# Antibody Fv design against an Acidimicrobiaceae Dabb family protein

The binder, an antibody Fv, covers a helical face of a Dabb family protein from an Acidimicrobiaceae bacterium. This surface combines small alanine and threonine side chains with tyrosines and a polar, acidic edge. All structures here are models, and each gain or loss in binding is a computed prediction that no experiment has checked.

Target sequence: MIRHVVNFRFNAGTTDEMVSALSAALETLSDQIQGIRNFTHGKDLGLWPEGSNYSYTVIAEFDTEESYRAYAADPYHQEVIRKYLLPILKDRAAVQFEA

Starting design: VH: EVQLQQSGAELVKPGASVKLSCTASGFNFDVYYMHWVKQRPEQGLEWIGRILRLNGKVKYDPKFQGKATITADTSSNTAYLQLSSLTSEDTAVYYCARGHSPIYWGQGTTLTVSS VL: DIVLTQSQKFMSTSVGDRVSVTCKASQNVGSKLAWYQQKPGQSPKALIYSASTRASGVPDRFTGSGSGTDFTLTISNVQSEDLAEYFCQQSYNGLITFGGGTKLEIK

Computed backbone of the complex, before any changes:
């Protein structure tokens, strides 16, 4: 089982409407892309001082490294990133680990 | 505010085709599934299918393959359900619904197929 | 094909009572189960989604529970306006199916 964890920090001026569109688009990934075993995502709760945490996280699980690589290269996934993430993305941090 | 406004009631003859519409507001239309659901008295709710405008992909329940065609307008926030070769079994209320959770429902369109 | 079974087609109760509507899925749907209320002449309204999350504006007397295959909608302190049909709905793997419905009658 490969677990992919990625955190996003959004640009200053990012609106709730922009985050909602990203969230809705991300919600479609598990139905539109084969090989995703589990997919969860959401906004940071604001439990730590402003600026100390990332703004948003995605956690996705795959049976194999091959399935993860197919997801990463999937044209629909890349379109969601291009249209809904990149315009608001300041920073990202990601890890894939075996669980 | 999420709103789904459906086209008016239809009375059609057997063998004809009909195209129902659903116009949405209050959300980004491209990234939500738009569903169509059939409801007959005594038969409950039957899912017909869905469309995602972002990629143009449609999925149907097998029972509606060949009967239903779901489309969406490329610029307006409108989804369509076309039903072909109408019979009395197609007499129903048809709902559009915005997917994800929770589902938001339109007001329904009554279709009557009568000779 | 995921089948949702609501074994009780009709239930009768009184104002102030507690009633439970059940829904059984033919296979594991995790928590991707929602409950809808449909009053006569109206479109369905969301009550519960993600098995137990109450939709906005829904009174707290409506609660959802369960996961996997066995789900329950509980209505505590039933009110006369709760006269309706109640449907479960699942969305596992992007397909939607509905339960057959349970009509709640208020004496």
């Amino acid at each position: 089982m490969i677990r992919h964890v990625v955190n996003f920090r959004f640009n200053a001026g990012t609106t709730d409407e922009m985050v909602s569109a990203l969230s809705a688009a991300l919600e479609t990934l598990s139905d539109q892309i084969q090989g995703i075993r589990n997919f969860t995502h959401g906004k940071d709760l604001g439990l730590w001082p402003e600026g100390s945490n990332y703004s948003y996280t995605v956690i996705a699980e795959f049976d194999t490294e091959e399935s993860y690589r197919a997801y990463a290269a999937d044209p629909y996934h890349q379109e969601v990133i291009r249209k809904y993430l990149l315009p608001i993305l300041k920073d990202r941090a990601a890890v894939q680990f075996e669980a | 505010e999420v709103q789904l406004q459906q086209s008016g009631a239809e009375l059609v003859k057997p063998g004809a085709s009909v195209k129902l519409s659903c116009t949405a507001s209050g959300f980004n239309f491209d990234v939500y599934y738009m569903h169509w659901v059939k409801q007959r008295p005594e038969q409950g709710l039957e899912w017909i299918g869905r469309i995602l405008r972002l990629n143009g992909k449609v999925k149907y329940d097998p029972k509606f393959q060949g009967k239903a065609t779901i489309t969406a307008d490329t610029s307006s926030n409108t989804a369509y359900l076309q039903l072909s070769s109408l019979t009395s079994e197609d007499t129903a209320v048809y709902y559009c619904a915005r997917g994800h959770s929770p589902i938001y429902w339109g007001q329904g369109t009554t279709l009557t197929v009568s000779s | 094909d995921i089948v949702l079974t609501q074994s009780q087609k009709f239930m009768s109760t009184s104002v102030g009572d507690r009633v439970s509507v059940t829904c059984k899925a033919s296979q594991n749907v995790g928590s991707k189960l929602a409950w809808y209320q449909q009053k006569p002449g109206q479109s369905p309204k969301a009550l519960i989604y993600s098995a137990s999350t109450r939709a906005s504006g829904v009174p707290d007397r409506f609660t959802g529970s369960g996961s996997g295959t066995d789900f329950t909608l509980t209505i505590s302190n039933v009110q006369s306006e709760d006269l309706a049909e109640y449907f479960c709905q699942q969305s596992y793997n992007g397909l939607i199916t509905f339960g057959g419905g349970t009509k709640l009658e208020i004496k």

Residues are numbered sequentially along each chain, not by an antibody numbering scheme. At the start, heavy-chain CDR-H1 lies over target A24, A25, T28 and Y84, while CDR-H2 reaches target Q32 and Y76. Heavy-chain H100 meets target A24 and E27, and the backbone of light-chain G94 hydrogen-bonds to target D31.

## Round 1: heavy-chain H100E, light-chain T53N/N93R

With heavy-chain H100E and light-chain T53N/N93R, predicted affinity decreases sharply. Heavy-chain H100, in CDR-H3, originally hydrogen-bonds to the backbone of target A24 and rests against E27. Light-chain T53 has no lasting contact, and N93 only grazes target D31.

The variant cannot be placed reliably, so its contacts are unknown. A glutamate beside target E27 could be repelled, but the mutations are not separated. The starting design remains the running best.

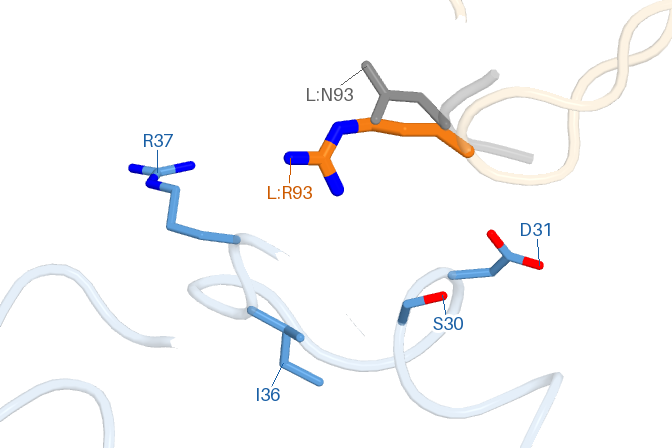
Light-chain N93R near target S30, D31, I36 and R37, with the old side chain gray, the new one orange and target residues blue. Only one of the repeated predictions is pictured each time, with dashes for its possible hydrogen bonds; the discussion ignores those that don't recur across predictions.

## Round 2: heavy-chain D30E/H100Y

Heavy-chain D30E/H100Y scores far below the running best and is dropped. Again, no dependable binding mode emerges. Heavy-chain D30 only brushes target Y84, so losing the better-connected histidine is the likelier cause. Tyrosine keeps a ring but is longer and places its hydrogen-bonding group elsewhere.

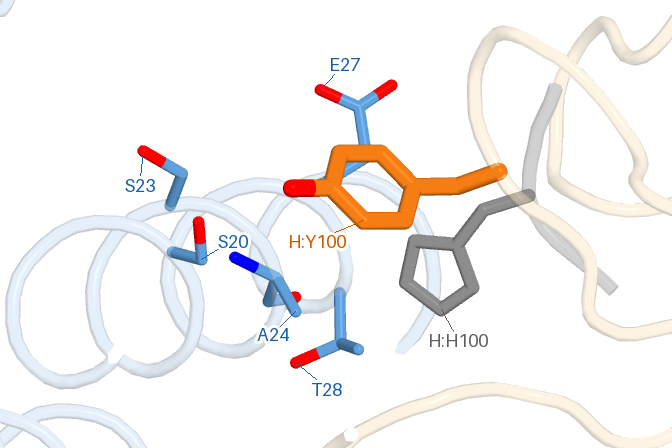
Heavy-chain H100Y with target S20, S23, A24, E27 and T28.

## Round 3: heavy-chain N28I/D30E/V31P

The modelled interface improves with heavy-chain N28I/D30E/V31P, which becomes the running best. Within CDR-H1, N28 scarcely reaches the target, whereas I28 packs against target E17 and A21 and makes a backbone hydrogen bond to E17. Heavy-chain P31 keeps the valine's contacts with target A25 and Y84 but trades A24 for A21. Heavy-chain E30 stays peripheral, near target K83 and Y84.

Heavy-chain Y32 gains hydrogen bonds to target S20 and packing against A21, while heavy-chain Y33 loses its packing on target D31. Nonpolar side chains suit this alanine-rich stretch, and proline may steady the loop, though no single mutation can take the credit.

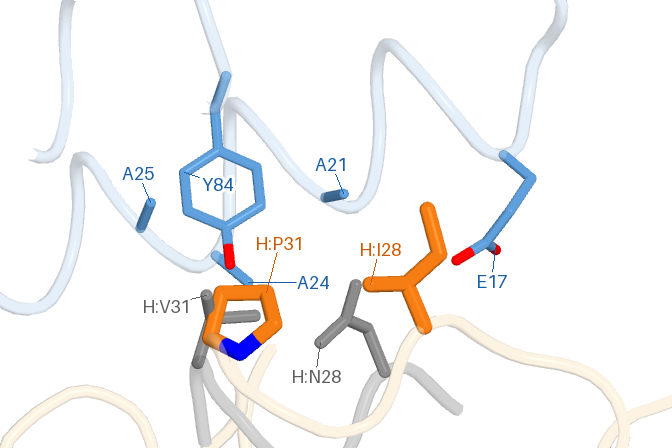
Heavy-chain V31P and N28I with target E17, A21, A24, A25 and Y84.

## Round 4: heavy-chain R53A

Heavy-chain R53A increases predicted affinity and is carried forward. Neither arginine nor alanine at this CDR-H2 position keeps a contact with the target, so contacts do not explain the gain. An indirect effect on loop shape or charge is possible.

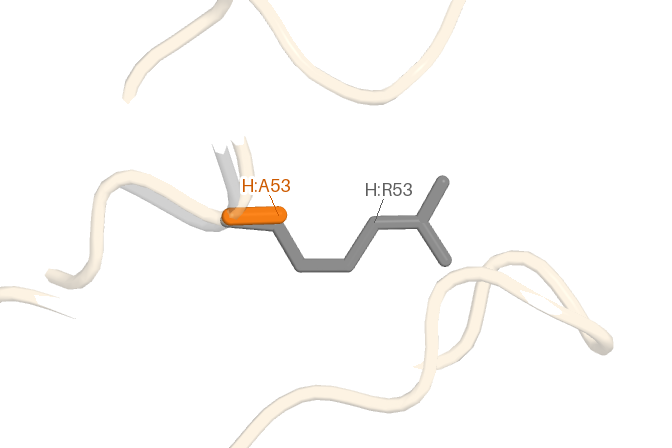
Heavy-chain R53A, with no target residue close enough to be drawn.

## Round 5: heavy-chain K57N

Heavy-chain K57N scores about level with the running best and is not retained. The CDR-H2 lysine just skims target Q32, while the shorter asparagine packs against it. That closer fit brings no clear benefit here.

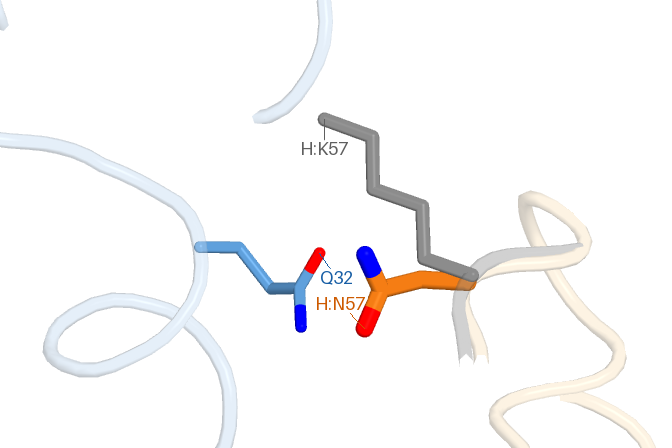
Heavy-chain K57N beside target Q32.

## Round 6: heavy-chain P31V/V58I/H100L

Under heavy-chain P31V/V58I/H100L the modelled interface deteriorates severely, and the variant is set aside without a trustworthy placement. In the running best, heavy-chain P31 sits on target A21, A25 and Y84, and heavy-chain H100 now hydrogen-bonds to target S23. Leucine's side chain cannot make that bond. Heavy-chain V58 has no persistent contact, so suspicion falls mainly on the other positions.

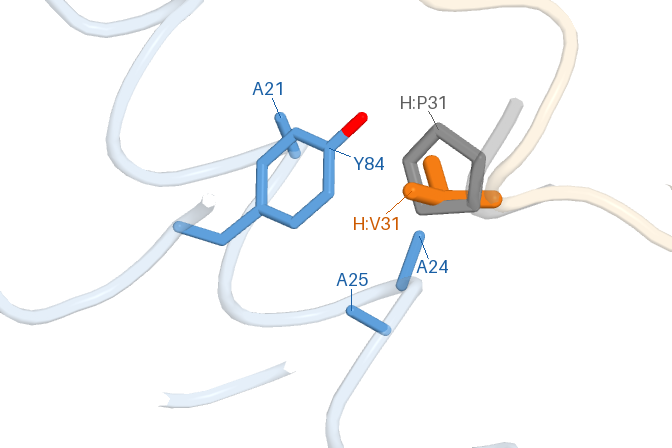
Heavy-chain P31V with target A21, A24, A25 and Y84.

## Round 7: heavy-chain E30D/P31V/H100L

Heavy-chain E30D/P31V/H100L also falls far below the running best, which stands. No convincing complex is predicted. Heavy-chain E30 has only a glancing contact with target Y84 to lose. The mutations shared with round 6 are the more plausible cause, as they remove both the proline's packing and the histidine's hydrogen bond.

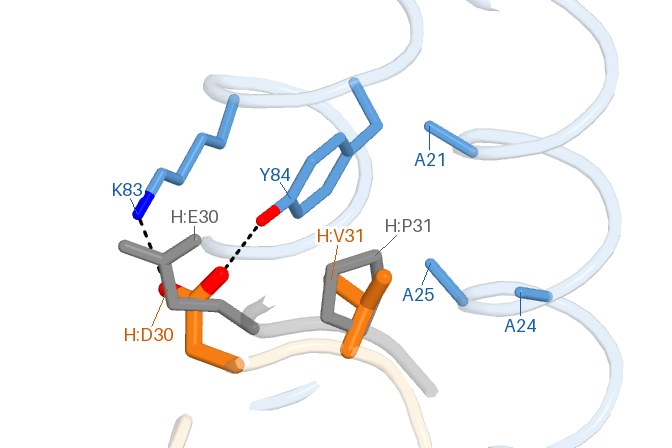
Heavy-chain P31V and E30D with target A21, A24, A25, K83 and Y84.

## Round 8: heavy-chain E30D/P31V, light-chain L95I

Predicted affinity decreases steeply with heavy-chain E30D/P31V and light-chain L95I, and none is kept. Heavy-chain D30 gains a salt bridge to target K83 and a hydrogen bond to Y84. However, heavy-chain V31 shifts from target A21 back to A24, and heavy-chain Y32 loses its hold on target S20 and A21. Light-chain position 95 stays out of steady contact.

Heavy-chain H100 is retained and regains its bond to the backbone of target A24, so the loss probably reflects the rearranged CDR-H1. New polar contacts need not compensate for a poorer fit nearby.

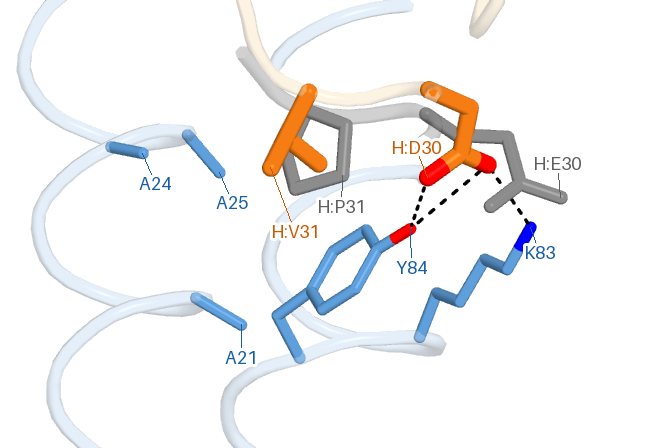
Heavy-chain P31V and E30D shown against target A21, A24, A25, K83 and Y84.

## Round 9: heavy-chain K57N, light-chain I96L

Heavy-chain K57N together with light-chain I96L scores above the running best and replaces it. Heavy-chain N57 now hydrogen-bonds to target Q32 as well as packing against it, and heavy-chain K59 gains a salt bridge to target D31. Light-chain position 96, in CDR-L3, has no stable target contact before or after.

Since K57N alone is neutral, the gain appears to need I96L, either by itself or in combination. The leucine may subtly adjust how the loops meet the target's polar edge.

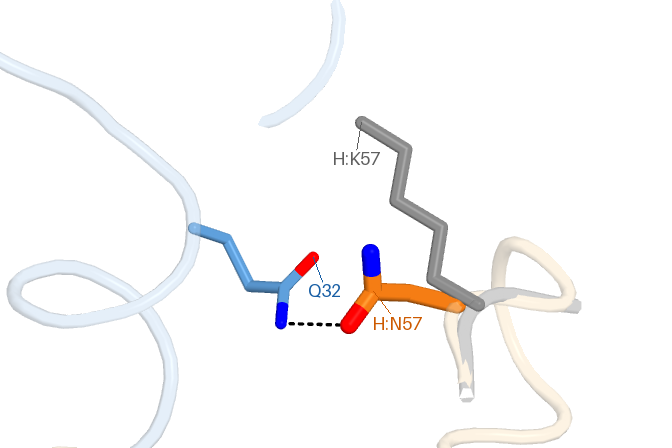
Heavy-chain K57N next to target Q32.

## Round 10: heavy-chain Y33L

Predicted affinity is essentially unchanged by heavy-chain Y33L, and the tyrosine stays. It packs against target T28 and hydrogen-bonds to D31 and Q32, while leucine merely brushes T28. Those bonds seem dispensable, perhaps because CDR-H2 also engages the same polar residues.

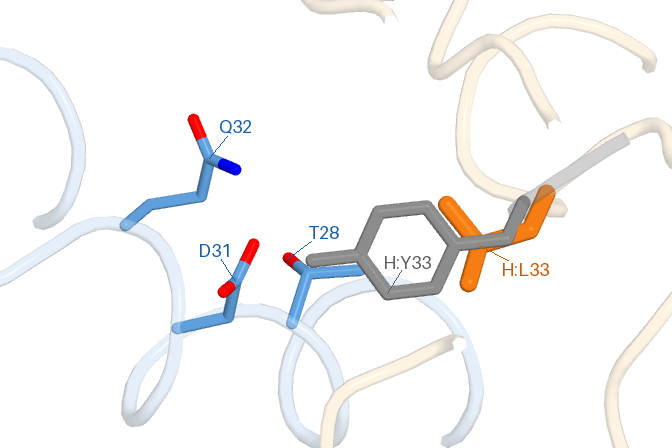
Heavy-chain Y33L with target T28, D31 and Q32.

## Round 11: heavy-chain Y33F/L52Y, light-chain G94S

The combination of heavy-chain Y33F/L52Y and light-chain G94S makes the modelled interface deteriorate drastically, and it is discarded. Its position on the target is unresolved. Phenylalanine removes the hydroxyl of heavy-chain Y33, but round 10 suggests that loss is tolerable.

Heavy-chain L52 nestles among target T28, Q32 and Y76, where tyrosine may be too bulky. Light-chain G94 lies at the fringe of target D31, and serine could restrict its backbone. Either might be responsible.

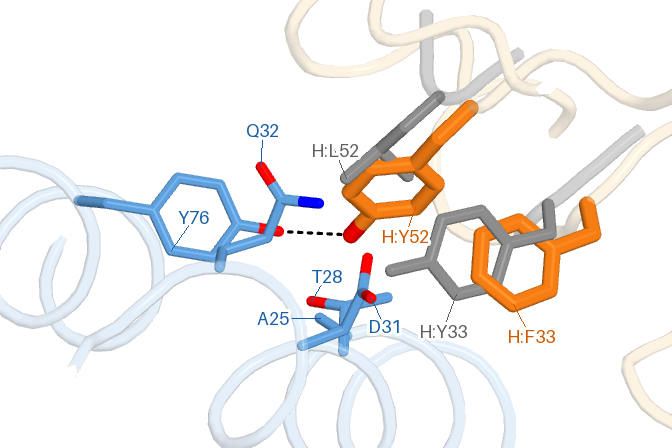
Heavy-chain L52Y and Y33F with target A25, T28, D31, Q32 and Y76.

## Round 12: heavy-chain F27V/I28E/Y33R

Heavy-chain F27V/I28E/Y33R brings a large decrease in predicted affinity and is not adopted. Heavy-chain R33 still packs against target T28 and forms a salt bridge to D31, but heavy-chain K59 loses its own bridge to that aspartate. Light-chain K32 gains one to target E27.

Meanwhile, heavy-chain E28 loses the isoleucine's contacts with target E17 and A21, plausibly through charge repulsion. Heavy-chain Y32 loses its bond to the backbone of target S20, and heavy-chain L54 leaves target K83. Heavy-chain position 27 only grazes target E17 either way, though the smaller valine may support the loop less well.

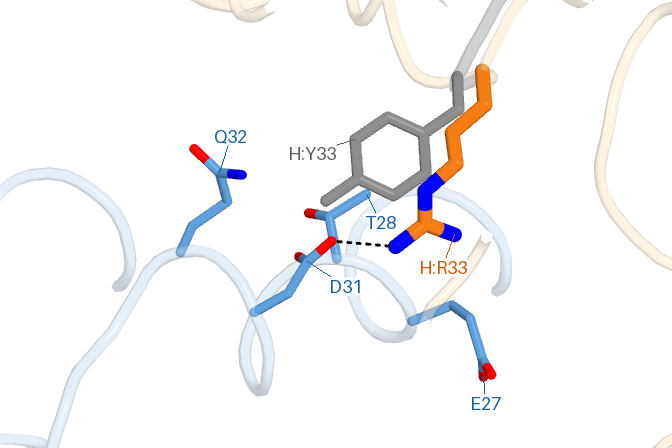
Heavy-chain Y33R with target E27, T28, D31 and Q32.

## Round 13: heavy-chain L54W

Heavy-chain L54W scores below the running best, so leucine remains. Tryptophan keeps the contacts with target Y76, K83 and Y84 and adds E79 and V80. Yet heavy-chain E30 loses its salt bridge to target K83, while heavy-chain N55 and N57 lose their packing on target Y76 and Q32, respectively. The larger ring appears to gain surface at its neighbours' expense.

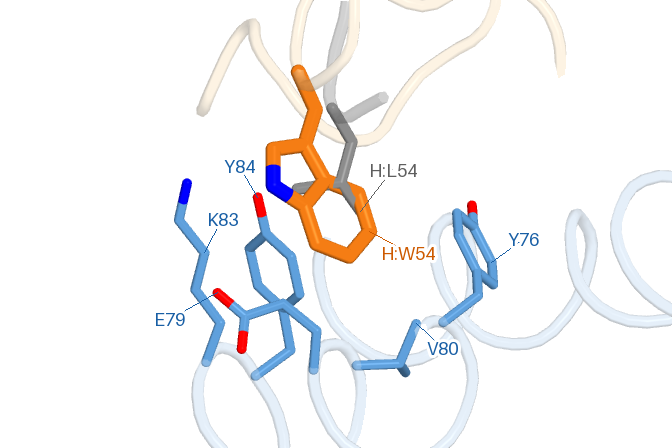
Heavy-chain L54W with target Y76, E79, V80, K83 and Y84.

## Round 14: light-chain N93H

Light-chain N93H leaves predicted affinity much as it is and is not carried forward. The CDR-L3 asparagine lightly touches target S30 and D31, and histidine just reaches D31. That aspartate gains packing from heavy-chain Y33 and a backbone hydrogen bond from light-chain G94, but loses heavy-chain K59. The exchanges seem to balance.

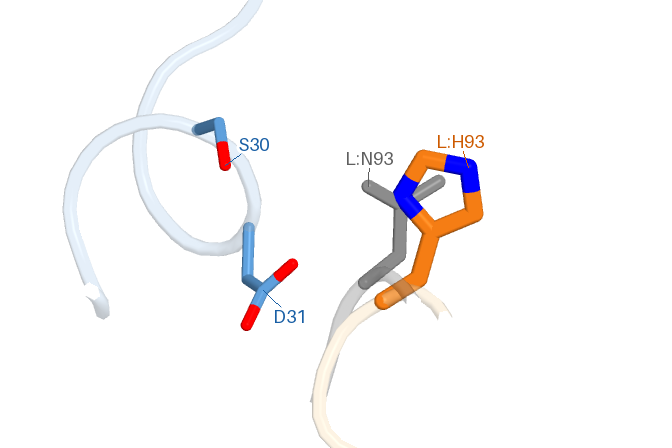
Light-chain N93H near target S30 and D31.

## Round 15: heavy-chain P31M

With heavy-chain P31M alone, the design scores far below the running best and has no credible placement. Proline fits compactly against target A21, A25 and Y84. Methionine is also nonpolar, but its length and freer backbone may spoil that fit.

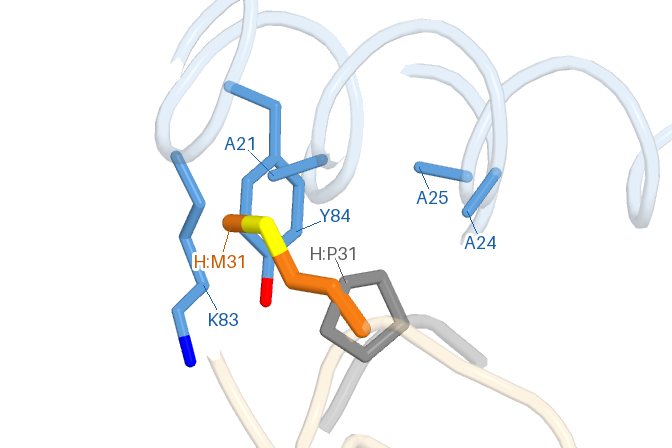
Heavy-chain P31M laid onto the earlier design's pose, with target A21, A24, A25, K83 and Y84.

## The final design

The best design overall comes from round 9 and carries heavy-chain N28I/D30E/V31P/R53A/K57N and light-chain I96L. It scores far above the start, and its interface is modelled with confidence.

Final design: VH: EVQLQQSGAELVKPGASVKLSCTASGFIFEPYYMHWVKQRPEQGLEWIGRILALNGNVKYDPKFQGKATITADTSSNTAYLQLSSLTSEDTAVYYCARGHSPIYWGQGTTLTVSS VL: DIVLTQSQKFMSTSVGDRVSVTCKASQNVGSKLAWYQQKPGQSPKALIYSASTRASGVPDRFTGSGSGTDFTLTISNVQSEDLAEYFCQQSYNGLLTFGGGTKLEIK

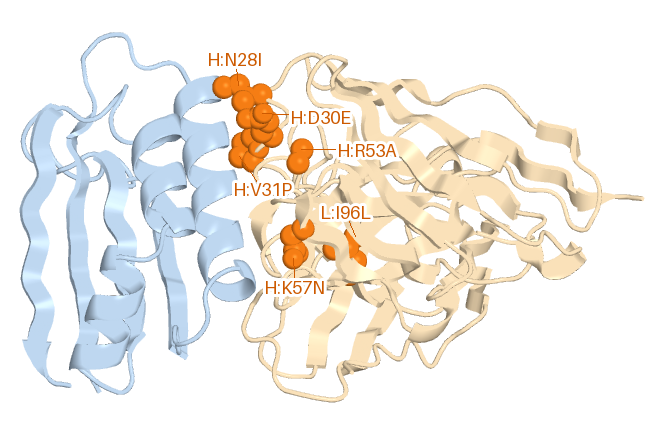
The whole final complex, with the target pale blue, the binder pale orange and side chains that differ from the start as orange spheres.

## What the target wants from a binder

The predictions favor compact nonpolar side chains over the target's alanines and tyrosines: heavy-chain I28 at target A21, heavy-chain P31 at target A21, A25 and Y84, and heavy-chain L52 and L54 beside target Y76. Heavy-chain Y32 and H100 add rings that hydrogen-bond to target S20 and S23. Every variant replacing H100 fares badly, although it is never mutated alone.

At the polar edge, the favored design offers heavy-chain N55 and N57 to target Q32, heavy-chain R50 and K59 to target D31, and heavy-chain E30 to target K83. Heavy-chain position 33 tolerates leucine and light-chain position 93 tolerates histidine. Heavy-chain A53 and light-chain L96 appear to help indirectly.

The models argue against methionine at heavy-chain position 31 and tryptophan at 54. Combined mutations suggest, less firmly, avoiding a return to valine at heavy-chain position 31, extra bulk at 52, and acidic side chains facing target E17 or E27. Added contacts are not favored when they disturb the existing fit of CDR-H1 and CDR-H2.